Biochemist: The design is a 64-residue minibinder against an ArnR1-like winged helix-turn-helix domain-containing protein from Nitrososphaeria.

The target sequence, possibly just one domain, is: MAKVQNPDDNEATIPKIEDKILEILFTLSNQQTPLTSDDELRAFLTESTGSSNFDIALENLIVGGFVSRIGNDEYKITMNGIDEHSKRNNEGMLF

The starting binder is: SKEKKERAEIIISTAELIVRIVKRYALRRAEGGGERERERAENIIFYTKLFALVITRQARAAAN

Backbone model:
């Protein structure tokens, strides 16, 4: 599936936003303070993220079982999400 | 606990300052650049902010 590269709007693609959400939640799971709010995730991602693309990316991760919603608008990474984060990083994309 | 709170405030303020410096630098380097340069700047800013968040949470936990 071809990756869309469009410099016009500088919005991050949905897969890229998914990777960033997983990275944030994985990092926070290591800190034993795993819950993160919708507002906090958005604050991290505002420079290059459209609201619609963020909503879609987060929903994709929840539907895929990689992120769970806890309480009112709080989120944490699941065990499957930790595995998925590792798979995506092992594909050699970040370091 | 007062000493721990003061130490935490210094750490958090320093982390916030580092984020501001790195963000300004990264955006200046990406100014007018291509997609690769913008992506590089976004990544630098993202990981710096994430590092600062971790440091801030650790400092607040230690102040309790």
């Amino acid at each position: 599936m071809a990756k869309v590269q469009n410099p016009d709007d500088n919005e991050a693609t949905i897969p890229k936003i998914e990777d960033k959400i997983l990275e944030i939640l994985f990092t926070l799971s290591n800190q034993q303070t795993p819950l993160t709010s919708d507002d906090e995730l958005r604050a991290f991602l505002t420079e290059s993220t459209g609201s619609s693309n963020f909503d879609i990316a987060l929903e994709n991760l929840i539907v895929g079982g990689f992120v769970s919603r806890i309480g009112n608008d709080e989120y944490k990474i699941t065990m499957n999400g930790i595995d998925e984060h590792s798979k995506r990083n092992n594909e050699g994309m970040l370091f | 606990s007062k000493e721990k709170k003061e130490r935490a405030e210094i750490i958090i303020s320093t982390a916030e300052l580092i984020v501001r410096i790195v963000k300004r630098y990264a955006l200046r380097r990406a100014e007018g650049g291509g997609e690769r340069e913008r992506e590089r700047a976004e990544n630098i800013i993202f990981y710096t902010k994430l590092f600062a968040l971790v440091i801030t949470r650790q400092a607040r936990a230690a102040a309790n």

How does it sit on the target?

Structural biologist: Every structure and change in binding here is predicted, not measured. The binder docks mainly through its second helix, where F46, L50 and L53 cover a largely hydrophobic patch formed by target I24, T27, L28 and F44. Farther along, binder R57 hydrogen-bonds to the target loop at T33 and L35 and pairs with target E40. Binder K23 and K49 form salt bridges with target E47, and binder E39 with target K16.

Biochemist: Does the binder bind better with the substitutions K49L, L50I and L53E?

Structural biologist: Yes, it is predicted to bind far better, and this mutant becomes the template for further changes. L49 keeps the lysine's packing against target F44 but loses its hydrogen bond to that residue's backbone, and both salt bridges to target E47 disappear. I50 covers target I24, T27 and F44, as leucine does. E53 still touches target F44, but leaves L28 and sits near the like-charged E40. These contacts don't explain the gain, and no single substitution can take the credit.

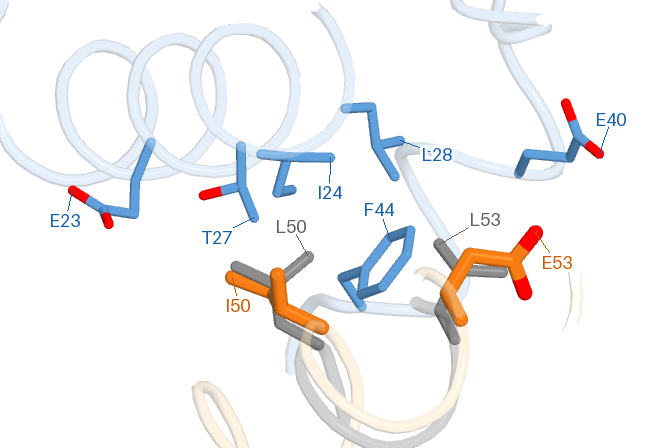
Binder L50I and L53E near target I24, T27, L28, E40 and F44, with old side chains gray, new ones orange and target residues blue. Each close-up shows one of several predicted models, with close polar atoms joined by dashes; the text follows the consensus of the predictions, so the two can differ.

Biochemist: After L49Q and E53D, how well does it bind?

Structural biologist: Probably much less well than the template, which stays. Both new residues still touch target F44, Q49 adds a hydrogen bond to the target A43 backbone, and D53 avoids the close approach to target E40. However, binder R57 loses a hydrogen bond that it makes to target T36 in the template. That loss may matter, as may placing a polar amide against an aromatic ring.

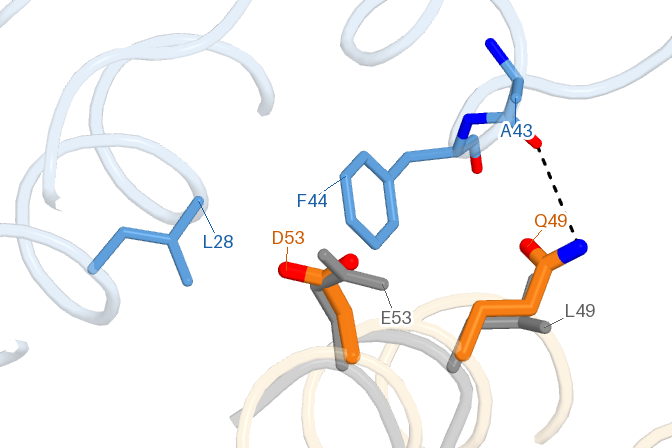
Binder L49Q and E53D beside target L28, A43 and F44.

Biochemist: How would you characterise the effect of R57K and Q58L?

Structural biologist: Strongly unfavourable: predicted binding suffers. In the template, Q58 only grazes target Q31, but R57 lies against target L28, pairs with E40, and hydrogen-bonds to T36 and the backbone of T33 and L35. The mutant has no reliable placement, so its contacts are unknown. Lysine keeps the charge, but plausibly cannot reproduce the network made by arginine's broad guanidinium group.

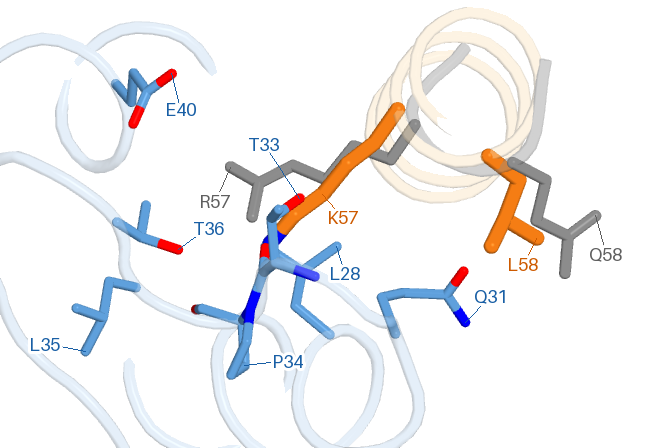
Binder R57K and Q58L, laid onto the template's pose, with target L28, Q31, T33, L35, T36 and E40.

Biochemist: Is binding enhanced in the mutant carrying E35Y, F46Q and R57K?

Structural biologist: No, it is predicted to be greatly diminished. Binder E35 has no steady target contact, whereas F46 nestles among target K20, E23, I24 and F44. How the mutant sits is uncertain. Glutamine would offer that site less nonpolar surface, but R57 is also replaced, so the blame can't be divided.

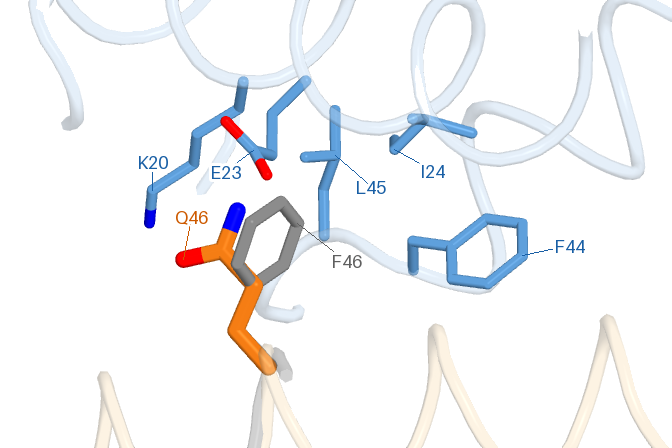
Binder F46Q, laid onto the template's pose, among target K20, E23, I24 and F44.

Biochemist: Do Y47F, I50G and R57H impair binding?

Structural biologist: Yes, modelled binding is severely impaired, and no trustworthy pose emerges. Y47, which leans on target E23, loses only its hydroxyl. Glycine removes the side chain covering target I24, T27 and F44 and tends to destabilise helices, while histidine lacks arginine's reach toward the target loop. Either of those could be costly.

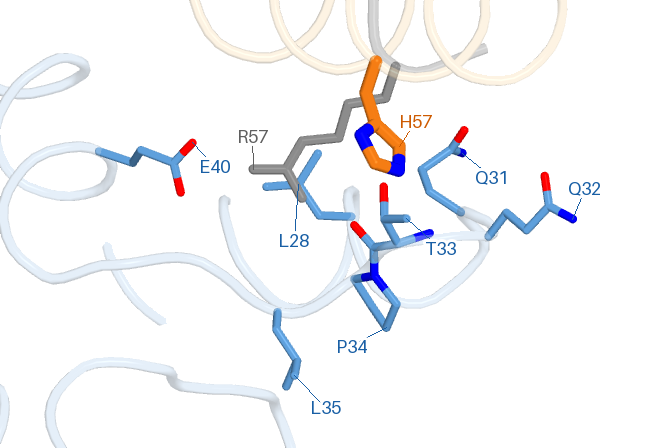
Binder R57H, overlaid on the template's pose, near target L28, T33, L35 and E40.

Biochemist: Does it bind better with L49V, E53R and R57D?

Structural biologist: No, the prediction is far worse. The template's L49 and E53 both touch target F44, and their replacements can't be placed reliably. An arginine at 53 might in principle complement target E40, but aspartate at 57 replaces that residue's salt-bridge partner with a short, like-charged side chain.

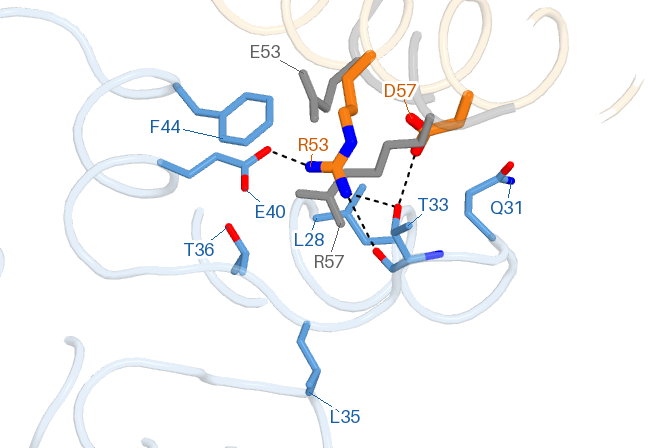
Binder E53R and R57D with target L28, T33, T36, E40 and F44.

Biochemist: How well does it bind after E35L and F46Y?

Structural biologist: Probably far less well, with no dependable docking in the prediction. Since binder E35 has no regular partner on the target, suspicion falls on F46Y. The site between target K20, E23, I24 and F44 may not accommodate an extra hydroxyl, though the two substitutions aren't tested separately.

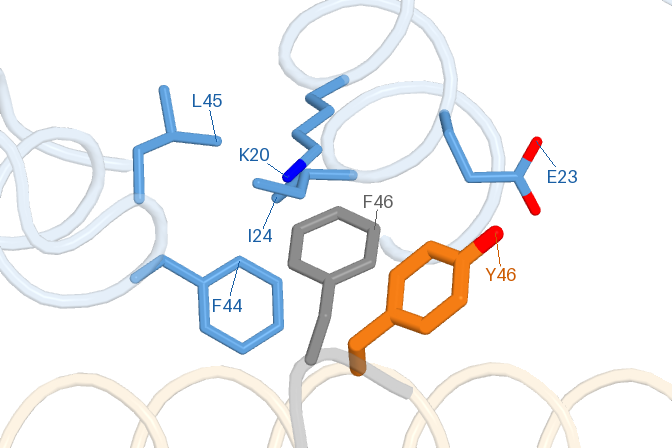
Binder F46Y among target K20, E23, I24, F44 and L45.

Biochemist: What is the effect of F46Q together with Q58N?

Structural biologist: Very unfavourable: computed binding falls, and the binder's position becomes unclear. Q58N shortens a residue that only brushes target Q31, while F46Q removes the ring lying against target I24 and F44. R57 is retained here, so it is evidently not enough by itself.

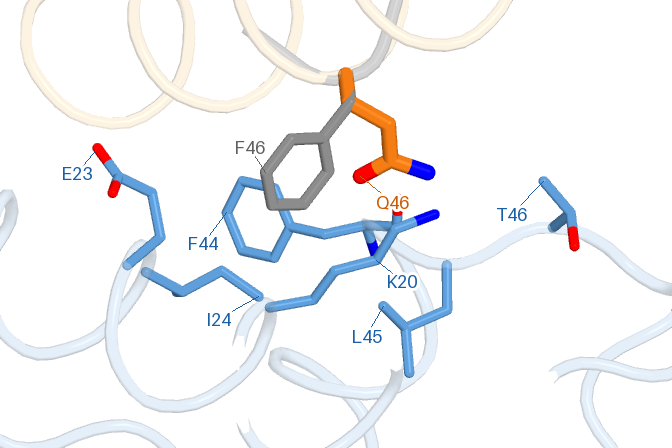
Binder F46Q, overlaid on the template's pose, with target K20, E23, I24, F44 and T46.

Biochemist: Is binding enhanced by Y47H and V54Y?

Structural biologist: No, it is expected to be sharply diminished. In the template, Y47 rests on target E23, and V54 lightly touches target T27, L28 and Q31. Histidine offers a smaller ring, and tyrosine at 54 may crowd the interface, but without a credible pose both ideas are conjecture.

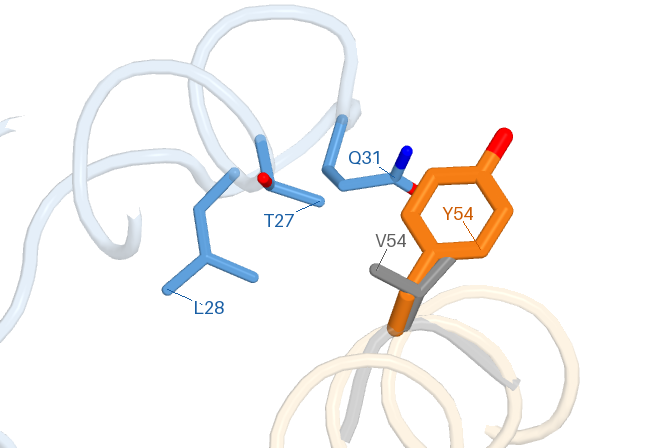
Binder V54Y, laid onto the template's pose, facing target T27, L28 and Q31.

Biochemist: Do F46V and Q58D impair binding?

Structural biologist: Yes, predicted binding is badly impaired, and the new contacts are unresolved. Valine is hydrophobic, but probably too short to span target K20, E23, I24 and F44 as phenylalanine does. Aspartate replaces a marginal contact with target Q31 and favours helices less than glutamine, so it could contribute too.

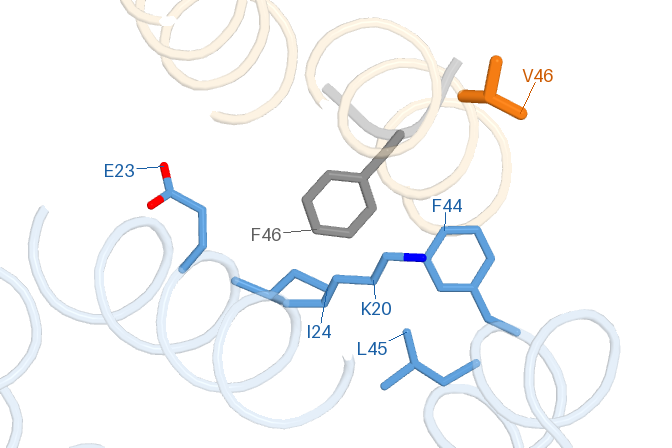
Binder F46V beside target K20, E23, I24 and F44.

Biochemist: Does the binder bind better with E35P and F51Q?

Structural biologist: Yes, it is predicted to bind better, and this mutant becomes the template. Neither glutamate nor proline at binder position 35 contacts the target steadily. Nor does F51, and Q51 only skims target T27, so the contacts don't account for the gain. Proline restricts the backbone and might influence the binder's own shape, but that is a guess.

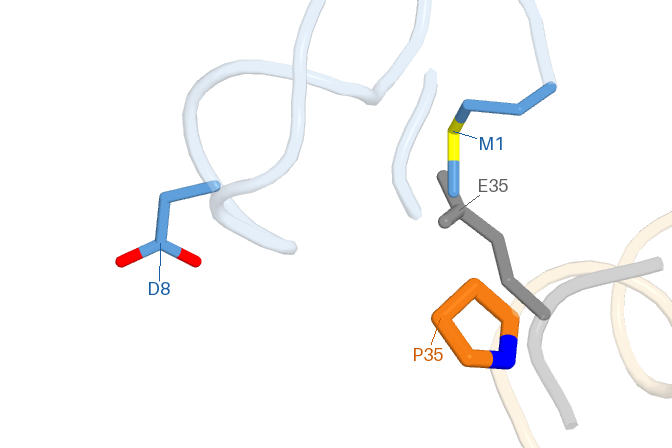
Binder E35P with target M1 and D8.

Biochemist: On that template, how well does it bind after R57Y and A61E?

Structural biologist: Probably much less well, and the predicted arrangement is unreliable. Tyrosine cannot supply arginine's salt bridge to target E40 or its several hydrogen bonds to the loop. A61E also puts a charge where alanine just reaches target Q32, although I suspect position 57 more.

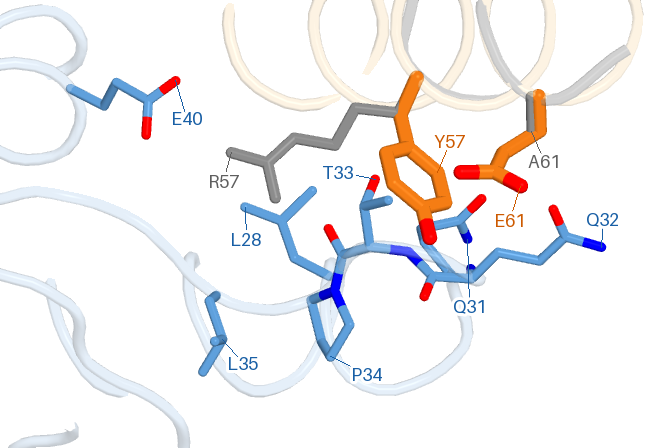
Binder R57Y and A61E, laid onto the template's pose, near target L28, Q32, T33 and E40.

Biochemist: How would you characterise E3K, R57K and A61R?

Structural biologist: Strongly unfavourable: modelled binding suffers, with no convincing placement. Binder E3, on the first helix, makes no steady target contact, and A61 hardly meets target Q32. Adding positive charge at both fails to rescue a design with lysine at 57, which suggests that arginine's geometry there matters more than overall charge.

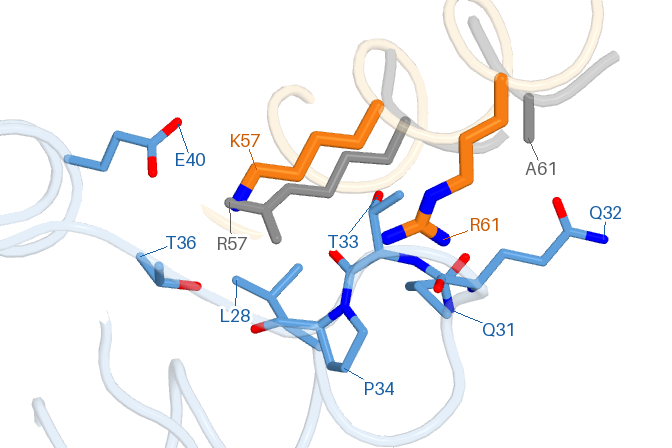
Binder R57K and A61R, overlaid on the template's pose, with target L28, Q32, T33, T36 and E40.

Biochemist: Is binding enhanced by L49V, I50V and E53W?

Structural biologist: No, it is predicted to be greatly diminished. The valines keep their predecessors' partners. W53 removes the like-charge pairing and spreads over target I24, L28, E40 and F44, while binder V54 settles against target T27 and Q31. However, binder E42 loses target T46, binder F46 loses target F44, and binder Y47 loses target E23. The bulky indole, the smaller valines or both may shift the helix, favouring one end at the other's expense.

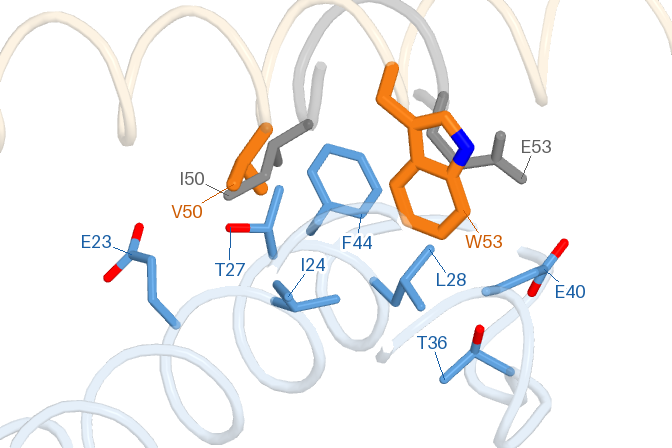
Binder E53W and I50V against target I24, T27, L28, E40 and F44.

Biochemist: Do Y47G and L49R impair binding?

Structural biologist: Yes, heavily in the prediction, which leaves the pose undetermined. Glycine removes the ring resting on target E23 and may loosen the helix. Arginine brings a charged group to where leucine makes a nonpolar contact with target F44. Either could be responsible.

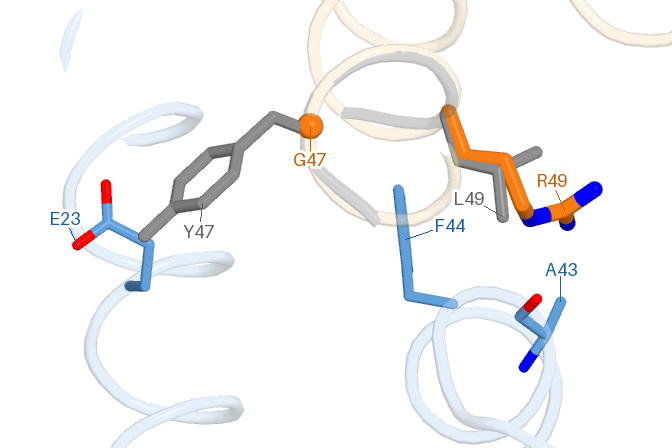
Binder Y47G and L49R, laid onto the template's pose, beside target E23, A43 and F44.

Biochemist: Does it bind better with F46H, Y47N and R57L?

Structural biologist: No, computed binding is far worse, and the mutant can't be positioned with confidence. The two aromatics around target E23 give way to smaller, more polar residues. Leucine might still touch target L28, but its side chain can neither hydrogen-bond to the loop nor pair with target E40. Both ends of the interface probably suffer.

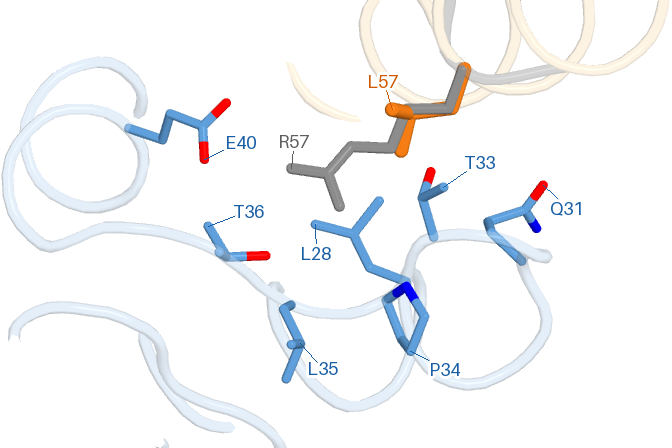
Binder R57L, overlaid on the template's pose, near target L28, T33, L35, T36 and E40.

Biochemist: After F46I and V54T, how well does it bind?

Structural biologist: Probably far less well, with no secure pose predicted. Threonine resembles valine in size but adds a hydroxyl near target T27, L28 and Q31. Isoleucine keeps position 46 hydrophobic, yet its branched shape may fit against target I24 and F44 less well than a flat ring.

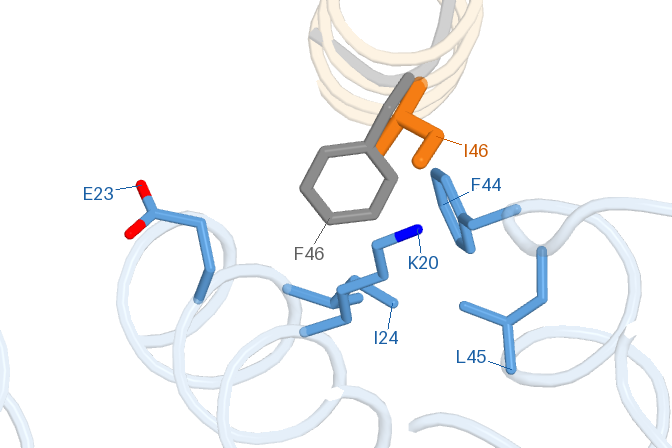
Binder F46I, laid onto the template's pose, among target K20, E23, I24 and F44.

Biochemist: What is the effect of E42K, I50M and R57Y?

Structural biologist: Very unfavourable: predicted binding suffers, so the template stays. The substitutions reverse a charge beside target T46, put a flexible chain where isoleucine covers target I24, T27 and F44, and remove the arginine holding the target loop. The new contacts are unknown, but the outcome matches every other mutant lacking R57.

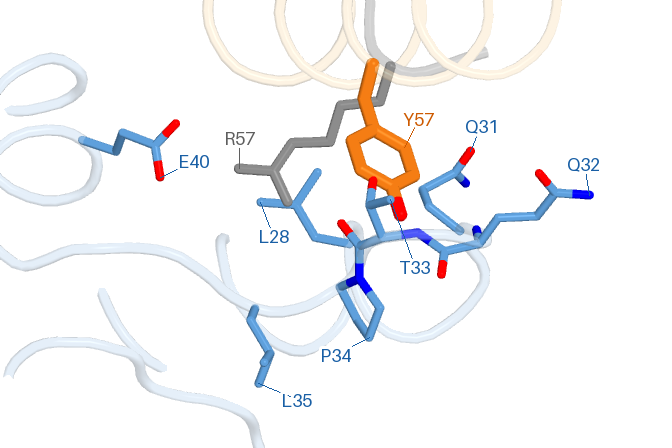
Binder R57Y, overlaid on the template's pose, with target L28, T33, L35 and E40.

Biochemist: Which design is best overall?

Structural biologist: The one carrying E35P, K49L, L50I, F51Q and L53E. It is predicted to bind far better than the start, with a confidently modelled interface.

Its sequence is: SKEKKERAEIIISTAELIVRIVKRYALRRAEGGGPRERERAENIIFYTLIQAEVITRQARAAAN

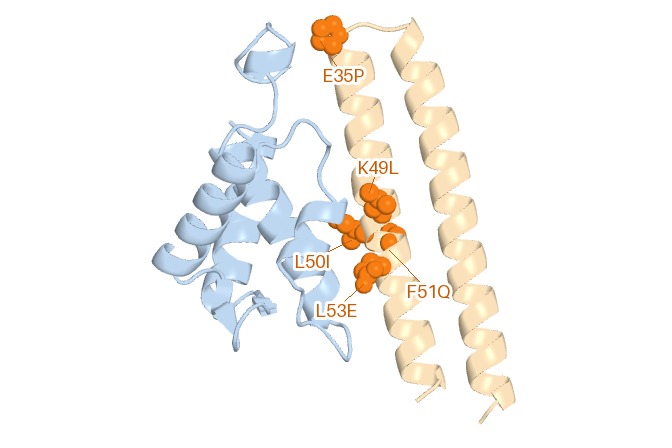
The whole final complex, with the target pale blue, the binder pale orange and side chains that differ from the start as orange spheres.

Biochemist: So what does this target want from a binder?

Structural biologist: The predictions favour a helix with two anchors, though every mutant combines substitutions, so individual roles are inferred. One anchor is phenylalanine at 46, set among target K20, E23, I24 and F44. The other is arginine at 57, linking the target's T33 to T36 loop with its E40. Every mutant replacing either fares far worse, even with tyrosine at 46 or lysine at 57.

Between them, the favoured residues are medium-sized and aliphatic: leucine at 49 against target F44, and isoleucine at 50 over target I24, T27 and F44. Glutamate at 53 is accommodated despite the nearby target E40. Around this core, binder E42, Y47 and Q58 meet target T46, E23 and Q31 respectively, and binder P35 and Q51 are favoured as a pair for unclear reasons.

The predictions argue against altering the anchors and, more tentatively, against glycine in the contact helix, polar or charged residues at 49, and bulky aromatics at 53 or 54. They favour preserving the fit along the whole helix over adding contacts at one spot.